Nanobody design against a bacterial ABC transporter ATP-binding protein

The target was a bacterial ABC transporter ATP-binding protein: MAGPVISARELSLVFQTADAPVYALSKVNLEVEDGDFVSFIGPSGCGKTTLLRVIADLEQATSGAITVNGMTPQEARLKRAYGYVFQAPALYPWRTVERNVGLPLEIMGLDHAPERIERNLELVNLKGFEKKYPWQLSGGMQQRVSIARALAFDPKLLLMDEPFGALDEIVRDKLNQQLLELWDRTKKTVVFVTHSIPEAVFLSTKIVVMSPRPGRIIDVIETNLPKNRTLDIRETPEFLAIAHRVREGLKAGHSYED

The starting nanobody, numbered sequentially along its chain, was: QVQLQQSGGGLVQAGGSLRLSCAASGRGFSRWDFGWFRQAPGKEREFVGGIVASDGTTTYADSVRGRFTISRDDAKATVYLQMNSLKPEDTAVYYCATDGGYGGYKPGRVELIWGQGTQVTVSS

This is the structural model for those sequences.
Amino acid sequence: MAGPVISARELSLVFQTADAPVYALSKVNLEVEDGDFVSFIGPSGCGKTTLLRVIADLEQATSGAITVNGMTPQEARLKRAYGYVFQAPALYPWRTVERNVGLPLEIMGLDHAPERIERNLELVNLKGFEKKYPWQLSGGMQQRVSIARALAFDPKLLLMDEPFGALDEIVRDKLNQQLLELWDRTKKTVVFVTHSIPEAVFLSTKIVVMSPRPGRIIDVIETNLPKNRTLDIRETPEFLAIAHRVREGLKAGHSYED
Amino acid sequence: QVQLQQSGGGLVQAGGSLRLSCAASGRGFSRWDFGWFRQAPGKEREFVGGIVASDGTTTYADSVRGRFTISRDDAKATVYLQMNSLKPEDTAVYYCATDGGYGGYKPGRVELIWGQGTQVTVSS
């Protein structure tokens, strides 16, 4: 399929409420290419989660156009074109790790043989934990199980909504490194919502800076960092320059409220 | 719409027994997984045990291992939690929950359907 994996043109969303309309997104123009790691970053209430939800057909735009893998968001959802990772792992505690990971395959009526599940767990460095239950795992391990579950049916696109936001910094740093390695190995396209500047810069090929409501794109930053980078890159002038540009975009967004 | 109606519970002396019931409305009960949870005052809700629909496998948290038993009756669309050798530490509001057989599953959502809760009080 030639063309971007996600294409949004003049995308707007207005929620009708009892008091007044809420303008969540305003004229968003965005392209995500195959193999990109794209972060949406902005303050609380900036529309970054709303935009992700429109991509996932969990919300419907008021106006404008959007395609996901050349399809409407609804068609993409029904064809299981993407995996989705929540902030909370949402694992079933009565199921083993392998039975949690295989769950989307069970729902879809697809083969969920142990060998397939083992391969998915290897992608997230959890080989050998197949028979464990979620309550036997750390929070970071549980989130890795959730990622493996989202990848179980081999989607080309992964949508992640603040997946590490509830975790402490040391655990989050380790998971950032692991997610980058997973992306490099699997050639997936990733859309990643975060409020963390270091996380966005470290993980991304492209960073989309969004304004407070109504959500607009303020800046689109291509990071051009080496693919095989480690956390040490965070101390480099190259990384710090990108982080500074993101911070300036976030400040400019807030000035619109004045 | 799937609903869970809990019954049983109450006050019991330490060492005693109670059986909680969780009756489900809706089609497809036999395909649903069920879990039991509890929440003591001032504490977070914790997993107690569960039963998987596909093969009937049960699992239990360490704190209740050997004392609690989960069973299901497909004809009555009901899941039971048999609690034996009760301790004061078992005092809590008990909740049943189900995946509803994923009848309402959408990409990007995984939600449990919860019962209303049943108080269990174990006196010494």
């Amino acid at each position: 399929m030639a063309g971007p994996v996600i294409s949004a043109r003049e995308l707007s969303l207005v929620f009708q409420t009892a008091d007044a309309p809420v303008y969540a997104l305003s004229k968003v123009n965005l392209e995500v290419e195959d193999g990109d790691f794209v972060s949406f970053i902005g303050p609380s209430g900036c529309g970054k989660t709303t935009l992700l939800r429109v991509i996932a057909d969990l919300e419907q735009a008021t106006s404008g156009a959007i395609t996901v893998n050349g399809m409407t968001p609804q068609e993409a959802r029904l064809k299981r074109a993407y995996g989705y990772v929540f902030q909370a792992p949402a694992l079933y505690p009565w199921r083993t790790v392998e039975r949690n990971v295989g769950l989307p395959l069970e729902i879809m009526g697809l083969d969920h043989a142990p060998e397939r599940i083992e391969r998915n767990l290897e992608l997230v460095n959890l080989k050998g934990f197949e028979k464990k239950y979620p309550w036997q795992l750390s929070g970071g391990m549980q989130q890795r199980v959730s990622i493996a579950r989202a990848l179980a049916f081999d989607p080309k696109l992964l949508l992640m909504d603040e997946p590490f936001g509830a975790l402490d910094e040391i655990v989050r740093d380790k998971l950032n490194q692991q997610l980058l390695e997973l992306w490099d190995r699997t050639k997936k396209t990733v859309v990643f919502v975060t409020h963390s500047i270091p996380e966005a810069v470290f993980l991304s090929t492209k960073i989309v800076v969004m304004s407070p409501r109504p959500g607009r794109i303020i800046d689109v930053i291509e990071t051009n960092l080496p693919k095989n980078r480690t956390l040490d890159i965070r101390e480099t002038p190259e990384f710090l320059a990108i982080a500074h540009r993101v911070r300036e975009g976030l400040k400019a967004g807030h000035s619109y409220e004045d | 719409q799937v609903q869970l109606q809990q019954s049983g519970g109450g006050l019991v002396q330490a060492g005693g027994s109670l059986r909680l019931s969780c009756a489900a409305s809706g089609r497809g009960f036999s395909r649903w997984d069920f879990g039991w949870f509890r929440q003591a005052p001032g504490k977070e809700r914790e997993f107690v045990g569960g039963i998987v629909a596909s093969d009937g496998t049960t699992t239990y948290a360490d704190s209740v291992r050997g004392r609690f038993t989960i069973s299901r009756d497909d004809a009555k669309a009901t899941v039971y939690l048999q609690m034996n050798s009760l301790k004061p530490e078992d005092t809590a509001v008990y909740y049943c929950a189900t995946d509803g057989g994923y009848g309402g599953y959408k990409p990007g959502r995984v939600e449990l359907i919860w019962g209303q809760g049943t108080q269990v009080t174990v006196s010494s």

All structures and outcomes here came from computation, not from laboratory measurement.

The first step made the binder replacements Y102R and L112S in CDR3, and ranked far lower than the start. Y102 had rested against target L103 and I107, and L112 against target Y92 and W94. The variant could not be placed reliably, so the loss of hydrophobic contact was only a plausible cause.

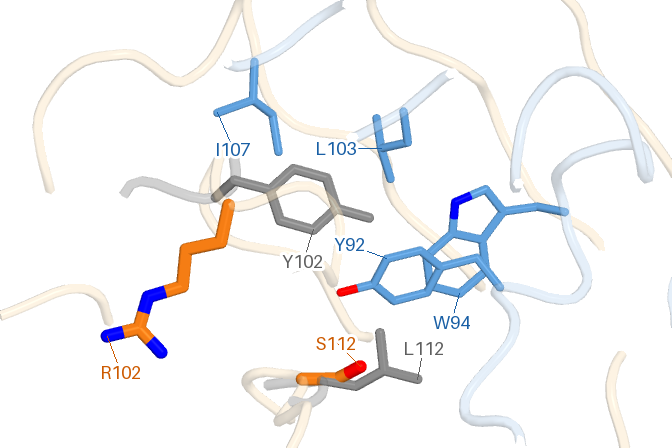
Y102R and L112S beside target Y92, W94, L103 and I107, with old side chains gray, new ones orange and target residues blue. Only one of the repeated predictions is pictured each time, with dashes for its possible hydrogen bonds; the text goes by what most predictions agree on, which may be fewer bonds.

A53R, Y102S and K106I together ranked higher and became the parent sequence. S102 and I106 only grazed the target, and binder R53 in CDR2 came near the like-charged target R95. However, the binder shifted, bringing its V52 against R95 and taking its R109 away from target R53. That repositioning may have supplied the gain.

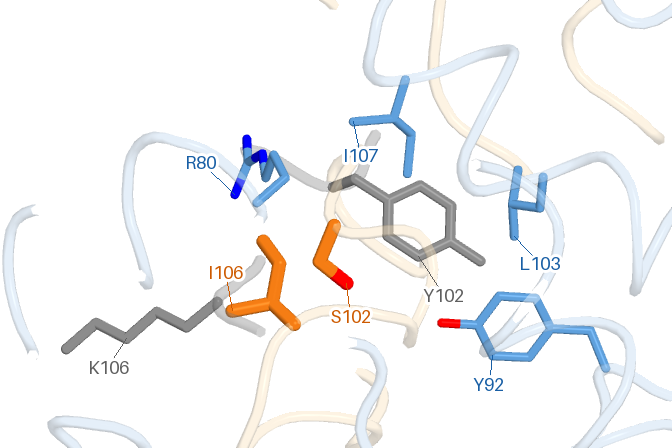
Y102S and K106I with target R80, Y92, L103 and I107.

The third step combined G35V, V52D and G103W, one in each CDR, and ranked lower. V35 met target W94, D52 paired with target R99, and W103 met target I107. Meanwhile, framework F37 lost target P93 and W94, suggesting that the added bulk displaced existing packing.

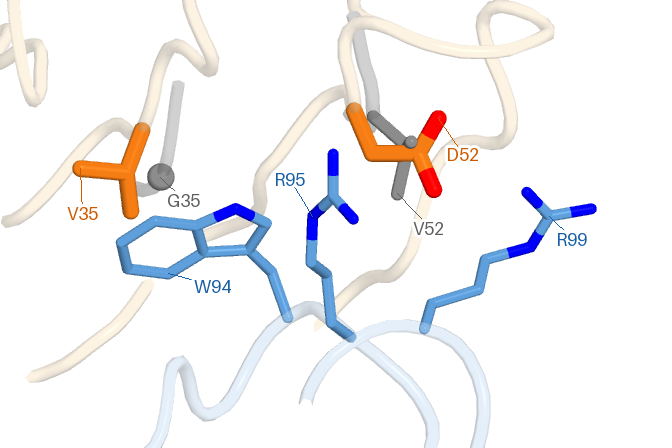
V52D and G35V with target W94, R95 and R99.

With V52D, R109Q and E111L, the design ranked higher, and all three were kept. D52 formed salt bridges with target R95 and R99. Where R109 had only brushed target F86, Q109 packed against it and hydrogen-bonded to target S146, R149 and the Y84 backbone. L111 also reached F86. An acid and a neutral amide plausibly suited these arginine-bearing surfaces, though no replacement was tested alone.

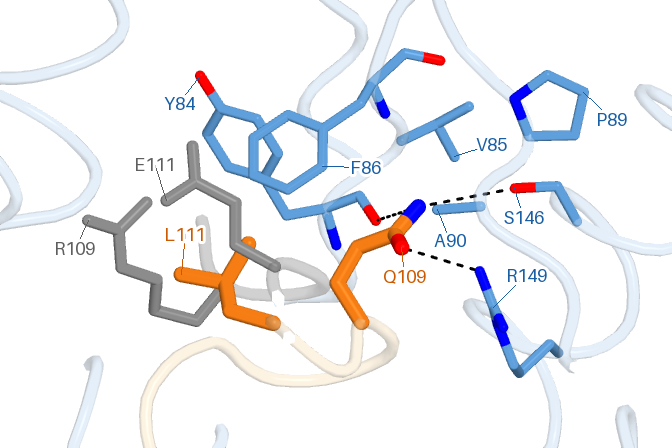
R109Q and E111L with target Y84, F86, S146 and R149, the old binder overlaid on the new pose.

Next came R53G, P107G and Q109R, which ranked lower. G53 gave up a salt bridge to target E106, and G107 lost proline's packing while keeping a backbone hydrogen bond to target Y84. R109 traded glutamine's hydrogen bonds for a positive charge beside target R149, probably a poor exchange.

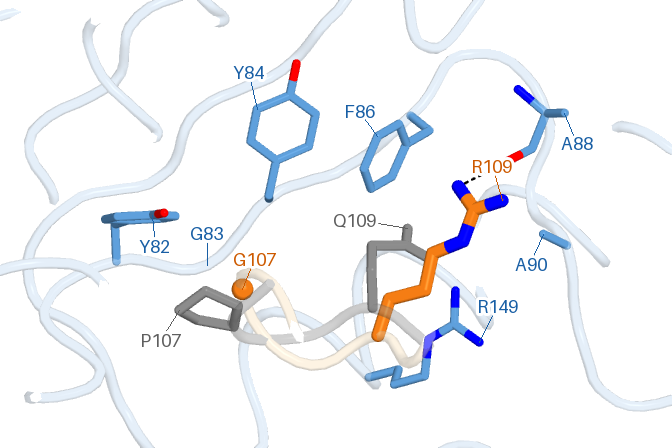
Q109R and P107G with target Y82, Y84, F86 and R149.

G50P in CDR2 and Y105N in CDR3 sent the design far lower in rank. P50 pressed against target W94, which glycine had scarcely touched, and N105 stayed on target R77 without the earlier backbone hydrogen bond. The binder moved and its D52 lost target R95, perhaps because of crowding near W94.

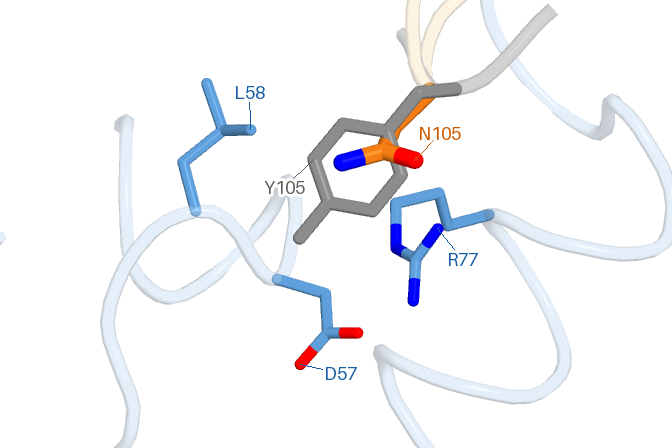
Y105N with target D57, L58 and R77.

The seventh step, G50F, R53L and P107L, also ranked far lower. It gave no dependable model of the complex. Binder R53 had paired with target E106, and P107 had nestled among target R77, R80, Y82 and F153. Losing those contacts, or forcing a ring beside target W94, could have hurt.

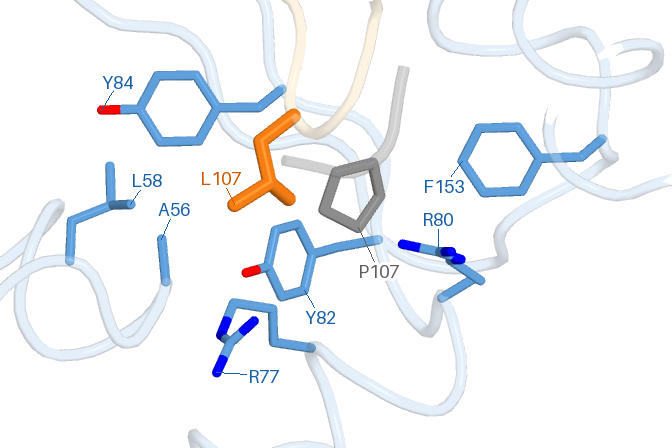
P107L with target R77, R80, Y82 and F153.

D52E, G108D and L112W left the rank about level and were not kept. E52 preserved the salt bridges to target R95 and R99, and W112 covered target P93 as well as Y92 and W94. D108 lost glycine's backbone hydrogen bond to target R149. Gains and losses may have balanced as the binder shifted.

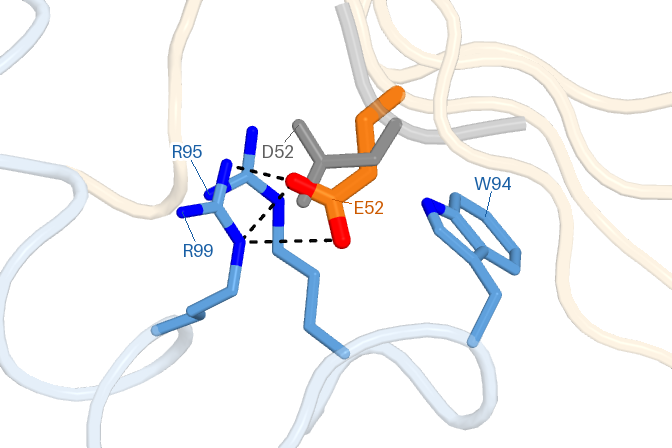
D52E with target W94, R95 and R99.

The CDR3 pair G101Y and P107G ranked higher and joined the parent sequence. Y101 made no lasting contact, while G107 shed proline's packing but held the backbone bond to target Y84. Binder Y105 moved from target R77 to R80 and P104. A more flexible loop may have settled better, but the contacts did not clearly explain the gain, and P107G had also been in the lower-ranking fifth step.

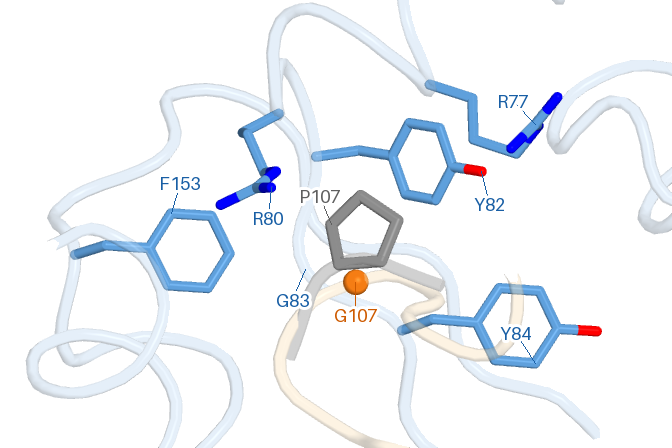
P107G with target R77, R80, Y82, Y84 and F153.

After S30R, S102G and V110I, the rank was essentially unchanged, so the parent sequence stood. Binder positions 30 and 102 had no steady contact before or after. The larger I110 packed against target I107 without evident benefit.

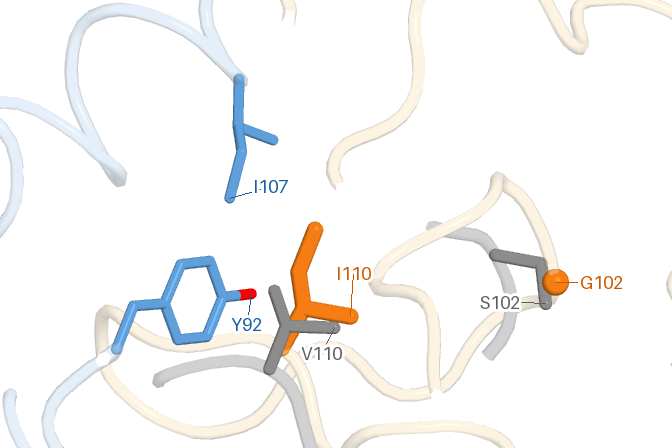
V110I and S102G with target Y92 and I107.

The eleventh step introduced D52V, G107L and Q109R, and ranked far lower. V52 could not form the salt bridges to target R95 and R99, L107 exchanged the backbone bond to target Y84 for contact with L58 and R77, and R109 lost the hydrogen bond to target R149. In the shifted complex, new packing apparently could not replace these polar links.

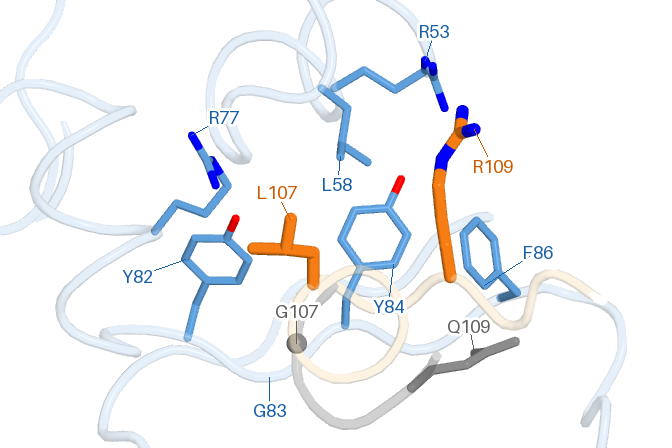
G107L and Q109R with target L58, R77, Y84 and F86.

A variant carrying G108E and Q109V ranked lower. E108 found no stable partner, and V109 lay by target Y92 and I107, away from glutamine's site at F86 and R149. Binder I106 also lost target Y84, suggesting that this stretch of CDR3 had loosened.

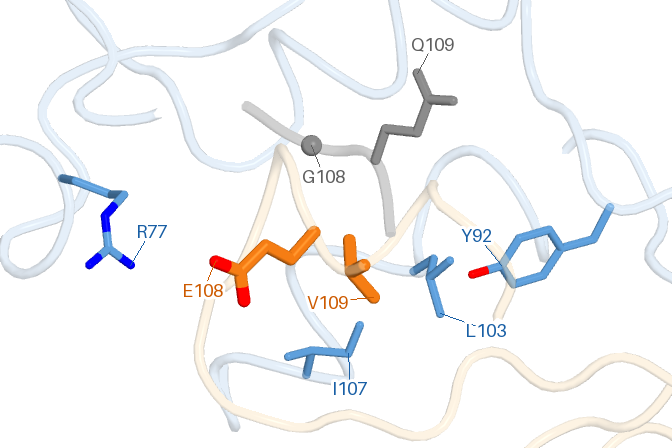
Q109V and G108E with target R77, Y92, L103 and I107, the old binder overlaid on the new pose.

F34G in CDR1, paired with G107I, likewise ranked lower. Position 34 only skimmed target W94 either way, although removing an inward-facing ring could disturb the nanobody's core. Like leucine before it, binder I107 reached target L58 and R77 but lost the backbone bond to Y84, and the binder moved.

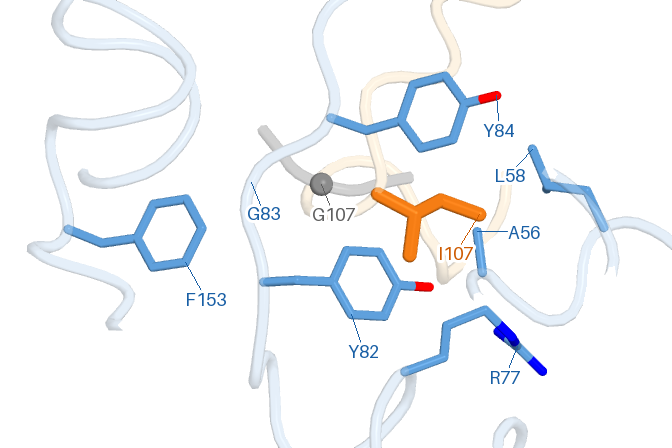
G107I with target L58, R77, Y82 and Y84.

S54E and G103L made no appreciable difference to the rank and were dropped. E54 turned serine's hydrogen bond with target R99 into a salt bridge, but also approached the acidic target E106, possibly cancelling the benefit. Binder L103, like the glycine before it, had no regular partner.

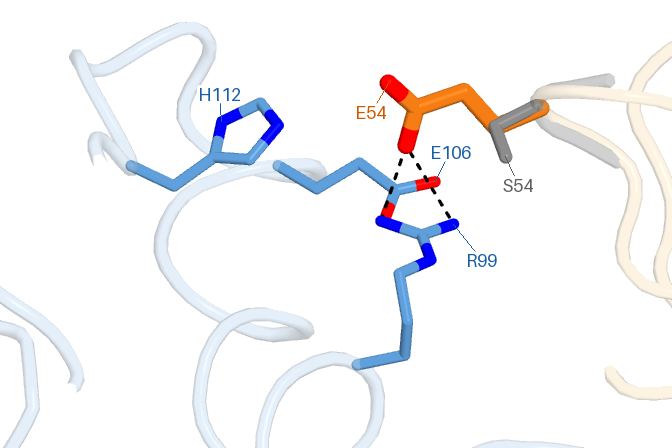
S54E with target R99, E106 and H112.

R53I, Y105L and L112R gave a lower rank. I53 lost the salt bridge to target E106, and L105 lay against target L58, Y82 and Y84, while binder I106 lost Y84 and F86. R112 left target Y92 and W94, consistent with a charged side chain fitting that aromatic patch poorly.

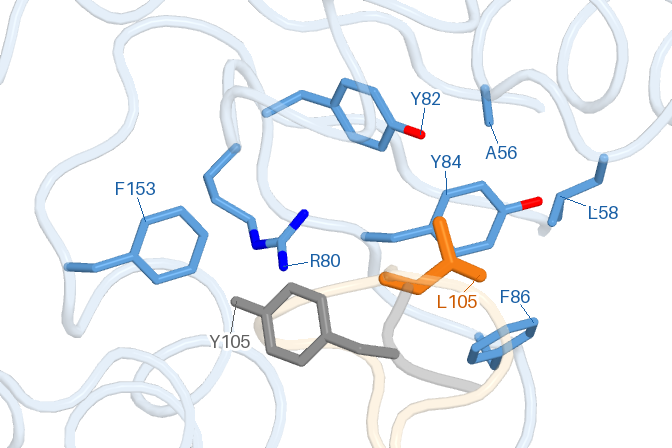
Y105L with target L58, R80, Y82 and Y84.

The sixteenth step made D33N, G35N and Y101S, and ranked far lower. No trustworthy placement emerged. In CDR1, D33 had hydrogen-bonded to target W94 and paired with R95, while G35 lay just beside W94. Removing the charge or filling that space might have been responsible, and a role for Y101 could not be excluded.

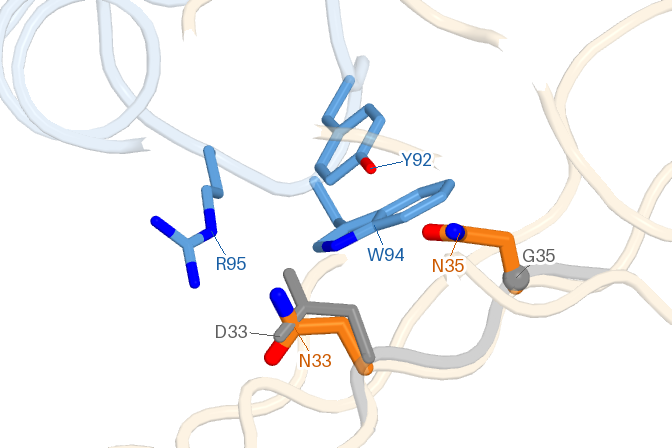
D33N and G35N with target Y92, W94 and R95, the variant overlaid on the earlier pose.

G50L with I106R ranked far lower too, again without a reliable complex. I106 had sat on the hydrophobic target residues L58, Y84 and F86, an unlikely home for arginine, and leucine may have crowded target W94.

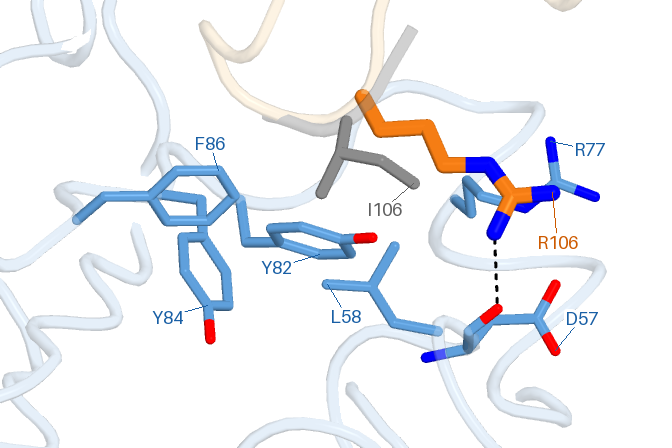
I106R with target L58, R77, Y84 and F86.

The best design was the parent sequence from the ninth step, which ranked far higher than the start and had a confidently predicted interface. It carried V52D, A53R, G101Y, Y102S, K106I, P107G, R109Q and E111L: QVQLQQSGGGLVQAGGSLRLSCAASGRGFSRWDFGWFRQAPGKEREFVGGIDRSDGTTTYADSVRGRFTISRDDAKATVYLQMNSLKPEDTAVYYCATDGYSGGYIGGQVLLIWGQGTQVTVSS

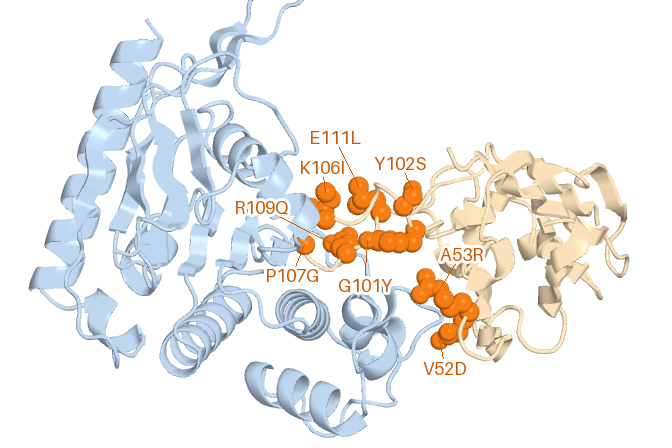
The final complex, with the target pale blue, the binder pale orange and side chains changed from the start as orange spheres.

Overall, the predictions favored a binder that covered two neighboring patches, though grouped replacements left each position's role an inference. Around target Y92, P93 and W94, they favored hydrophobic side chains at binder 37, 47 and 112, with acids at binder 33 and 52 facing target R95 and, for 52, R99. Around target Y84, F86 and R149, they favored a hydrophobic residue at binder 106, glycine at 107 with its backbone bond to Y84, and a neutral, hydrogen-bonding glutamine at 109.

The changes to avoid were those seen in lower-ranking designs: side chains added at binder G35 or G50 beside target W94, loss of the charge at 33 or 52, leucine or isoleucine at 107, valine at 109, and arginine at 106, 109 or 112.